Client: The target is the RabJ-like protein from Giardia.

Target sequence: MPPPPISNKPLVVRLKVTTAGMSQVGKSCLIKYYCEGRFVKKYLPTIGVDYGVRALDLEGCTVRINFFDLSGLDEYQDIRKEFYSDTQGLLLIFDMSNRDSFTALEKYYGEFIKSSTGAGAGAGSVSIYVIGTKADLPAAVSVDEATTYASRLKGVFFKVSSCTGDGVAPALNTIFKQLFSKAKA

Starting minibinder: MLLSNEEFKEDVEELKKYAPKSETRILDFLFNLYEESGDEEERYSIQDFFQFMAEDNYEYLEEKLQ

Folding the sequences together gives this model.
């Protein structure tokens, strides 16, 4: 008979994070940059999904972030739907210099919502983040627009420079601290 | 080495005993793709993706038992 768990406090917490957005917005580069600091990633190009793990030490716990980075190409739409269920954090990623990538976010959000209602009971427990990349380039989308859009989704907006530039680690660290705090509550 | 459909299914079902709910649908989906695939490189890619998820789950289990 195994001994009962000694602590009601988790020593290791796991959070599922799913990323979506139009192709060529720097989405994969942003995730690869962040994850490559800690864990080796594995991608499955056959289905247009990249998997990564990043570990953080927060409040004495190891927080393991399981990333599912979904290709934005139309041919993978049915596949993307298989990866959305029970997501703790949804990252909707667009390019600040490319207005089409911003308007496309509603398609990916719509896919997520349709897929999540099939999963049932946890609706509204997901945290949504809108991330504008390439903020170092001339903007086609204002911060006010992006903030307003994120607020309509009951989410938060962050902007970051290039996929190797300023803001990426601080934004993602802030996001994951928020997800961790919500998972504890 | 490439697993048979039966061997891969066994590994998927074993991992599902430890995996979080958020991954069980994905694991079943990976097996369905594996079973339907007629291409050896594709089957290896699916097997490698599964193995990467499995390694994370086994590390998590080890950390909890310490």
């Amino acid at each position: 008979m195994p001994p009962p768990p000694i602590s009601n406090k988790p020593l290791v917490v796991r959070l599922k994070v799913t990323t979506a957005g139009m192709s060529q917005v720097g989405k994969s580069c942003l995730i690869k940059y962040y994850c490559e600091g800690r864990f080796v990633k594995k991608y499955l190009p056959t289905i247009g999904v990249d998997y990564g793990v990043r570990a953080l030490d927060l409040e004495g716990c190891t927080v393991r972030i399981n990333f599912f980075d979904l290709s934005g190409l139309d041919e993978y739409q049915d596949i993307r739907k298989e990866f959305y269920s029970d997501t703790q954090g949804l990252l909707l990623i667009f390019d600040m210099s490319n207005r089409d990538s911003f308007t496309a976010l509603e398609k990916y959000y719509g896919e997520f919502i349709k897929s999540s209602t099939g999963a049932g009971a946890g609706a509204g427990s997901v945290s949504i983040y809108v991330i504008g990349t390439k903020a170092d380039l001339p903007a086609a989308v204002s911060v006010d627009e992006a903030t307003t859009y994120a607020s309509r989704l009951k989410g938060v907006f962050f902007k970051v420079s290039s996929c190797t530039g300023d803001g990426v680690a601080p934004a993602l660290n802030t996001i994951f601290k928020q997800l961790f705090s919500k998972a504890k509550a | 080495m490439l697993l048979s459909n039966e061997e891969f299914k066994e590994d998927v079902e074993e991992l599902k005993k430890y995996a979080p709910k958020s991954e069980t649908r994905i694991l079943d989906f990976l097996f369905n793709l594996y079973e339907e695939s007629g291409d050896e490189e594709e089957r290896y890619s699916i097997q490698d993706f599964f193995q990467f998820m499995a390694e994370d789950n086994y590390e998590y289990l080890e950390e909890k038992l310490q």

All structures here are predicted, and every verdict on binding is computed from them rather than measured.

The first trial makes the binder edits F29->M + F49->L + Y60->H. How does it fare?

Consultant: Predicted binding is greatly reduced, so the starting design remains the template, the best design so far. In helix 2, F29 originally rests against the target's I47, I79, E82 and F83. In helix 3, F49 meets target L44 and Y51, and Y60 meets target V12, R14 and R64. Replacing these large rings probably costs hydrophobic packing, but the variant cannot be placed reliably, and no single edit can be blamed.

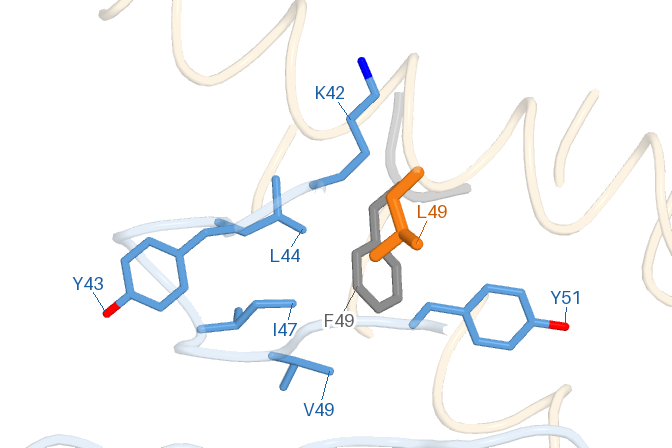
F49->L near target L44, I47, V49 and Y51, with the old side chain gray, the new one orange and target residues blue. In every panel, a dashed line is a polar contact in that particular model; the text counts only contacts that most of the models share.

Client: What about E23->R + R25->Q in helix 2?

Consultant: The pair is expected to hurt badly. In the template, E23 forms a salt bridge with the target's R14, and R25 another with its E82. The variant's placement is uncertain, but reversing one charge and removing the other plausibly spoils that match.

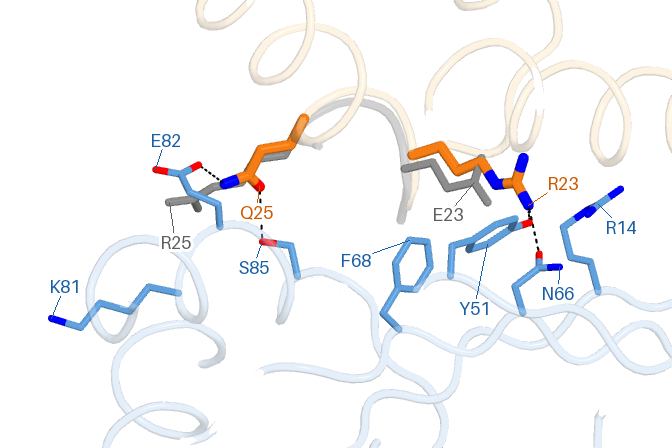
E23->R + R25->Q near target R14, N66 and E82.

Client: And E59->R + E63->L in helix 3?

Consultant: The modelled interface improves, and this becomes the template. Both glutamates form salt bridges with the target's R64 before the edits. Afterwards R59 only grazes it, while L63 keeps the contact with target V12. Leucine may suit that nonpolar neighbour better, though the contacts don't explain why giving up the bridges pays.

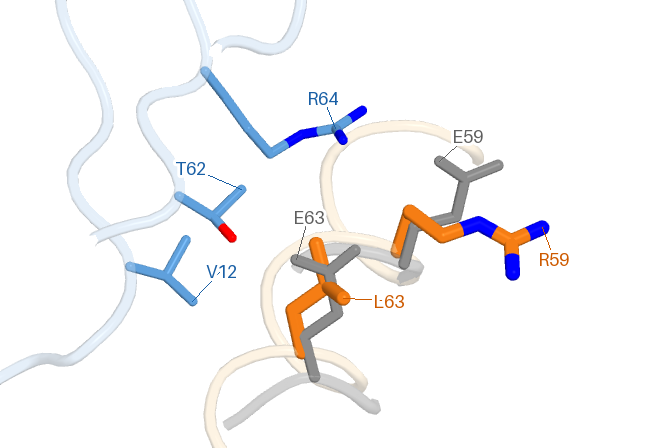
E59->R + E63->L beside target V12, T62 and R64.

Client: What does Y18->I + F49->E do?

Consultant: It is expected to reduce affinity sharply. Position 18, in helix 1, has no lasting target contact with either residue. F49 lies against the target's K42, Y43, L44 and Y51. With the binder repositioned, E49 loses L44 and Y51, reaches target V40 and hydrogen-bonds to the backbone of K42 and Y43. Those bonds seem a poor substitute for aromatic packing, although Y18->I may contribute.

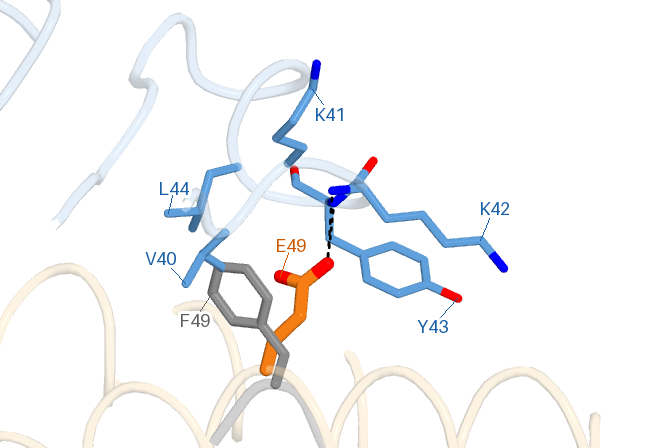
F49->E near target V40, K42, Y43 and L44, with the old binder overlaid on the new pose.

Client: How about F49->A + L65->Y, both in helix 3?

Consultant: The modelled interface deteriorates severely. A49 retains only the target's L44, and position 65 makes no consistent contact either way. Binder S22 and E42 also lose hydrogen bonds to target K16 and T46, respectively. A gap left by the missing ring is the likely cause, though the edits aren't separated.

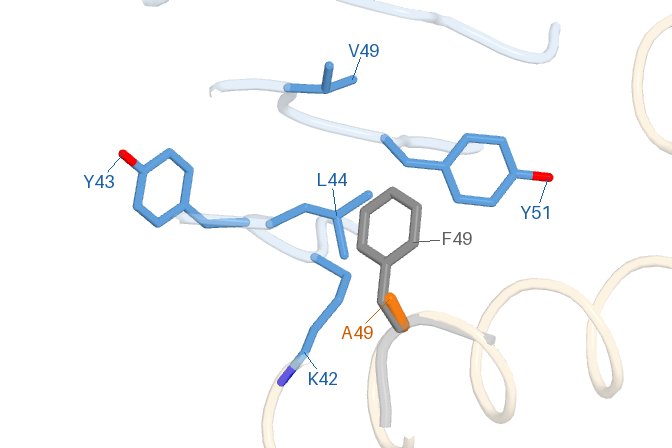
F49->A facing target K42, Y43, L44 and Y51.

Client: What comes of S45->Q + D56->E + Y60->I, along the same helix?

Consultant: Together they are expected to enhance affinity, and all enter the template. Where S45 only brushes the target's L44, Q45 reaches its P45. E56 keeps the salt bridge to target R64 and the hydrogen bond to N66, drops the bridge to R14, and lies against Y51 instead of hydrogen-bonding to it. I60 stays on target R14 and trades V12 for R64, while binder K64 takes over V12 from L63. Longer reach at 45 and 56 may help, but the credit belongs to the set.

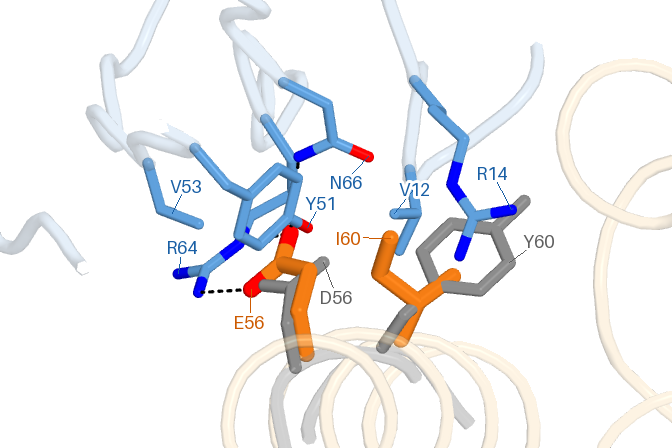
D56->E + Y60->I among target R14, Y51, V53, R64 and N66.

Client: What happens with I26->V in helix 2?

Consultant: Predicted binding is reduced. I26 spans the target's F68 and F83, whereas valine, one carbon smaller, reaches only F83. It appears too short to fill this aromatic patch.

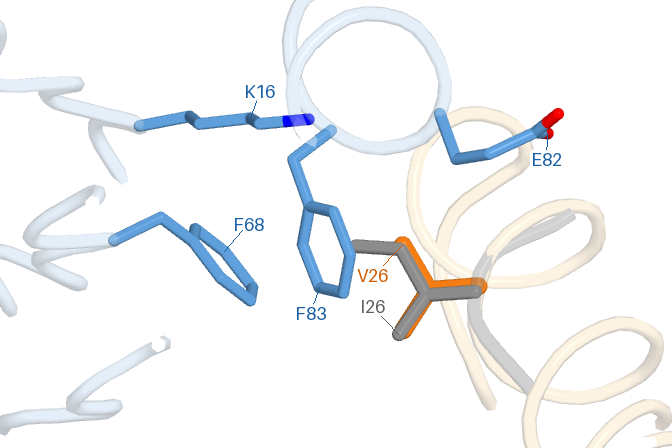
I26->V beside target F68 and F83.

Client: And E56->P?

Consultant: That is expected to hurt considerably. E56 engages the target's Y51, V53, R64 and N66, but proline merely skims R64. The binder settles differently, and its I60 and K64 lose target R14 and V12, respectively. Proline removes the carboxylate and probably distorts helix 3 too.

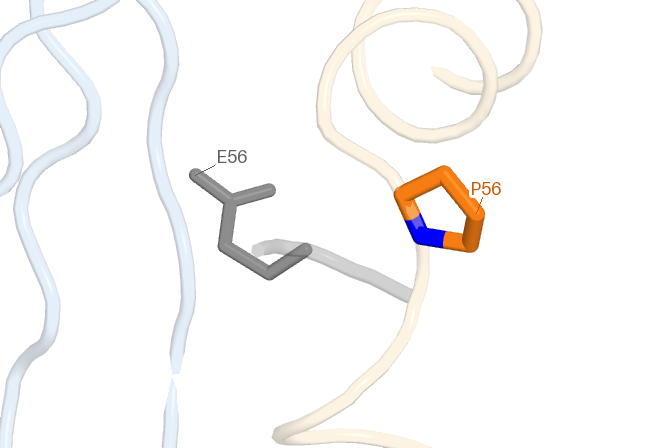
E56->P with the old binder overlaid on the new pose and no target residue near enough to draw.

Client: How does L63->I turn out?

Consultant: The modelled interface deteriorates markedly. L63 has only glancing contact with the target's V12, T62 and R64, and I63 has none that persists. The hydrogen bond to target N66 passes from binder E56 to E23. Isoleucine's branching near the backbone may suit the helix less well, but the contacts hardly explain so large a loss.

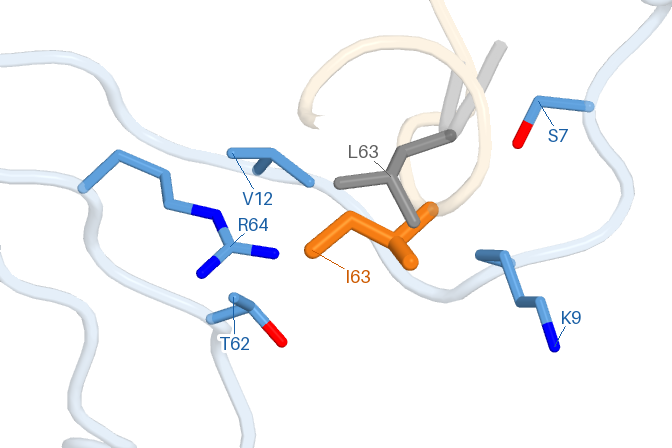
L63->I near target V12, T62 and R64.

Client: What about F29->L in helix 2?

Consultant: Predicted binding is essentially unchanged, and the template keeps F29. The ring touches the target's I47, I79, E82 and F83, while leucine retains only E82. Those extra contacts apparently add little here.

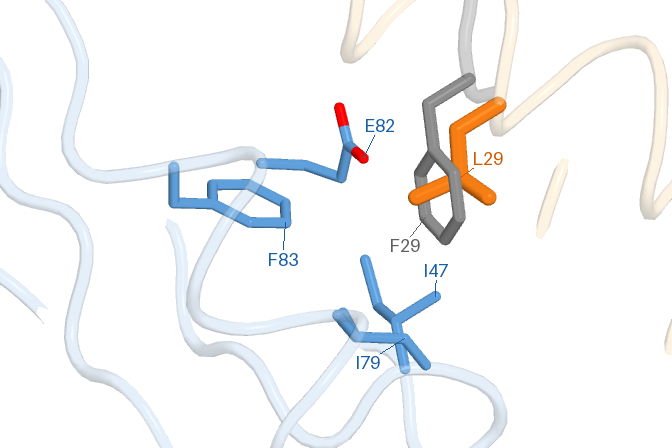
F29->L facing target I47, I79, E82 and F83.

Client: And I26->M?

Consultant: It is expected to reduce affinity substantially. Methionine still meets the target's F68 and F83, but binder S22 loses its backbone hydrogen bond to target K16, and binder E56 its bond to target N66. Given the valine result, the site seems to need isoleucine's shape as well as its hydrophobicity.

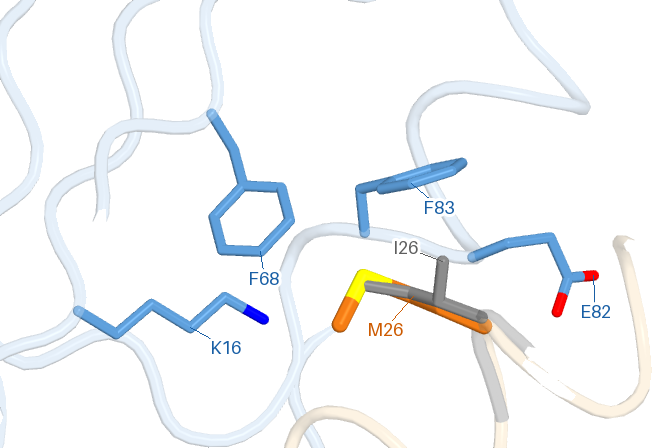
I26->M near target K16, F68 and F83.

Client: What does E23->H bring?

Consultant: A large reduction in predicted binding. In this template, E23 only lightly contacts the target's R14, Y51, N66 and F68. Histidine sits against N66 and F68 and hydrogen-bonds to N66, while binder E56 loses its own bond there. Histidine may compete for that partner, and it also removes a negative charge near R14.

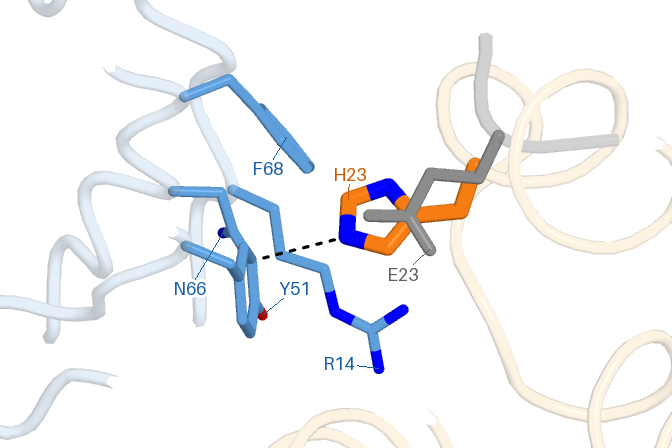
E23->H among target R14, Y51, N66 and F68.

Client: How does P20->D + F49->A + E56->I fare?

Consultant: This combination is expected to hurt severely. In the template, loop residue P20 leans on the target's R14, F49 covers the target patch around L44 and Y51, and E56 bonds to target R64 and N66. The variant has no dependable placement. Losing both ring and carboxylate is a plausible cause, but each edit's share is unknown.

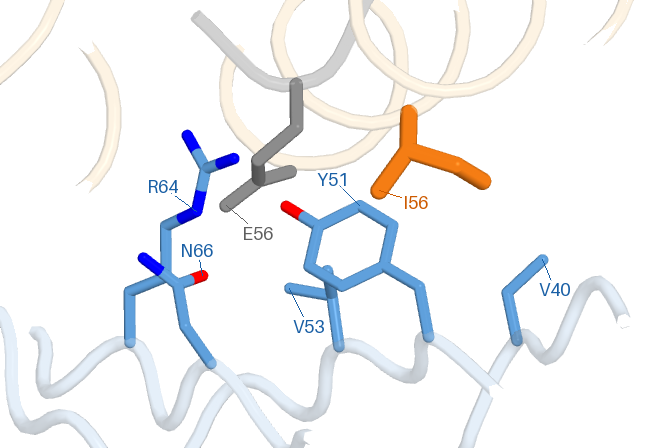
E56->I near target Y51, V53, R64 and N66.

Client: What is the prediction for I26->P?

Consultant: The modelled interface deteriorates. Like valine, proline keeps the target's F83 and loses F68. Contacts rearrange elsewhere, with binder E23 gaining a hydrogen bond to target Y51 and binder E56 losing its bond to target N66. Proline probably underfills the site and may strain helix 2, though the contacts don't show why methionine fares worse.

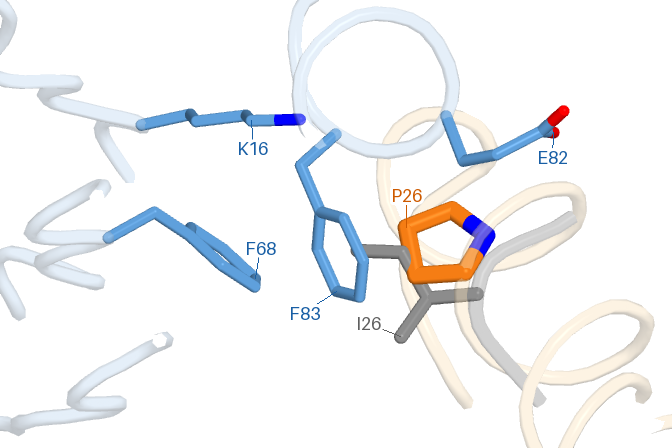
I26->P beside target F68 and F83.

Client: And R25->Q + I60->P + L63->P?

Consultant: Predicted binding is sharply reduced. Q25 offers the target's E82 a hydrogen bond in place of a salt bridge. Neither proline holds a target contact, so I60's packing against target R14 and R64 disappears. The binder moves, and its E56 loses the bonds to target R64 and N66. The prolines may well disrupt the end of helix 3, though their effect isn't isolated.

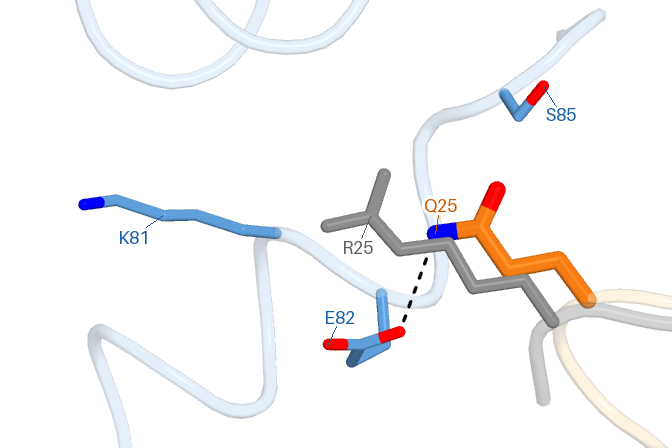
R25->Q near target K81, E82 and S85.

Client: What about D48->Y in helix 3?

Consultant: It is expected to hurt a great deal. D48 just reaches the target's K42, while tyrosine spreads over its V40, K42 and L44. The binder shifts, gaining some contacts but losing others, including those from its P20 to target R14 and its F29 to target I47. The bulky ring may gain local packing at the expense of the overall fit.

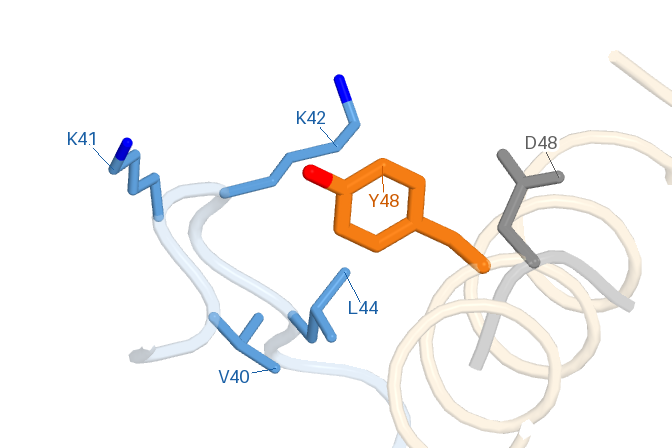
D48->Y near target V40, K42 and L44, with the old binder overlaid on the new pose.

Client: How does L61->A, further along that helix, come out?

Consultant: Predicted binding is improved, and A61 joins the template. Neither residue makes sustained contact with the target. Elsewhere, binder Q45 now nestles against target T46, hydrogen-bonding to its backbone and side chain. Binder L33 loses its contact with T46, E42 its hydrogen bond there, and F29 its contact with target I47. The benefit is presumably indirect, perhaps through how the helices settle together.

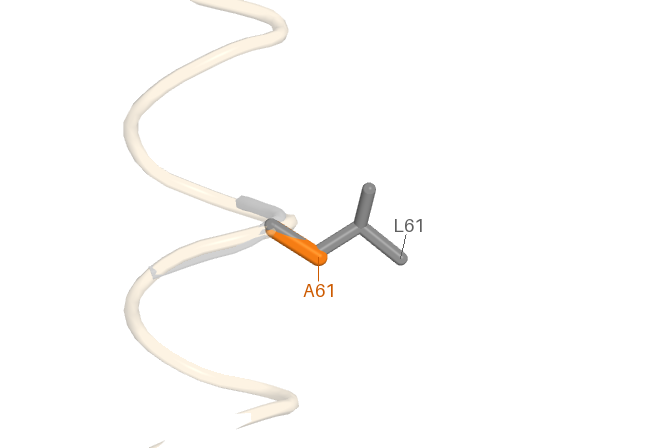
L61->A, with no target residue near enough to draw.

Client: And F52->Q, also in helix 3?

Consultant: The modelled interface holds about level, so the template keeps F52. The ring contacts the target's V40, K42 and Y51. Glutamine keeps only Y51, and binder D48 loses target L44. An aromatic residue seems dispensable here.

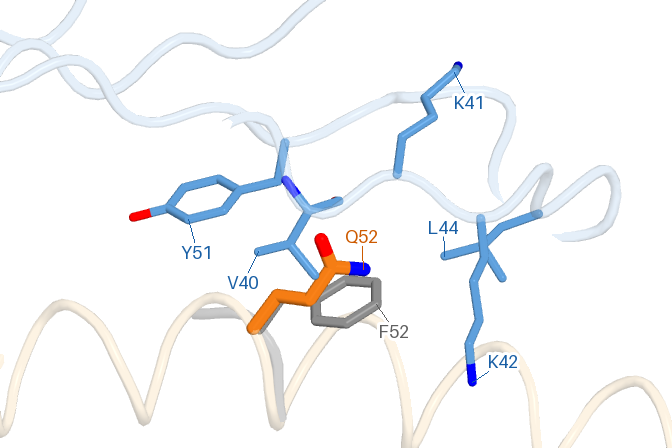
F52->Q near target V40, K42, L44 and Y51.

Client: Which design is best overall?

Consultant: The one carrying S45->Q + D56->E + E59->R + Y60->I + L61->A + E63->L. Its predicted binding is greatly improved over the start, and its interface is modelled with confidence.

Final sequence: MLLSNEEFKEDVEELKKYAPKSETRILDFLFNLYEESGDEEERYQIQDFFQFMAEENYRIAELKLQ

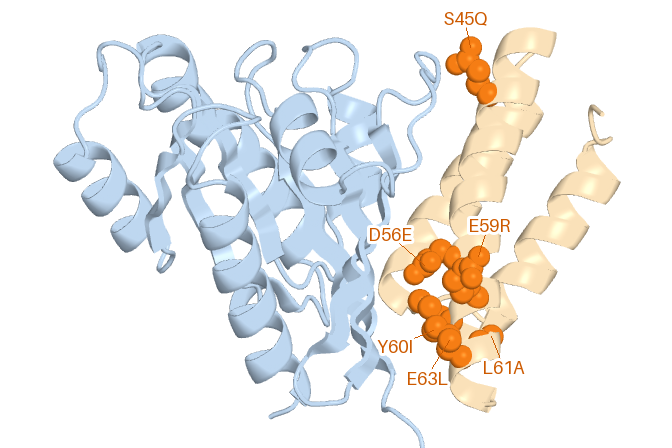
The whole final complex, with the target pale blue, the binder pale orange and side chains that differ from the start as orange spheres.

Client: So what does this target want from a binder?

Consultant: The predictions favor a closely fitted hydrophobic centre. Binder position 26 prefers isoleucine against the target's F68 and F83. Phenylalanine at 49 ends up touching both, along with target L44, I47, V49 and Y51. Every trial replacing it fares much worse, though always alongside other edits.

Around that centre, they favor matched polar partners: binder E56 with target R64 and N66, binder E23 with target R14, binder R25 with target E82, and binder Q45 with target T46. The end of helix 3 does well with I60 against target R14 and R64, a small alanine at 61 and leucine at 63. Leucine at 29 and glutamine at 52 are each tolerated.

They argue against proline in the contacting helices, valine or methionine at 26, histidine at 23, tyrosine at 48 and isoleucine at 63. Extra local contact appears to be a poor trade when it disturbs the fit elsewhere.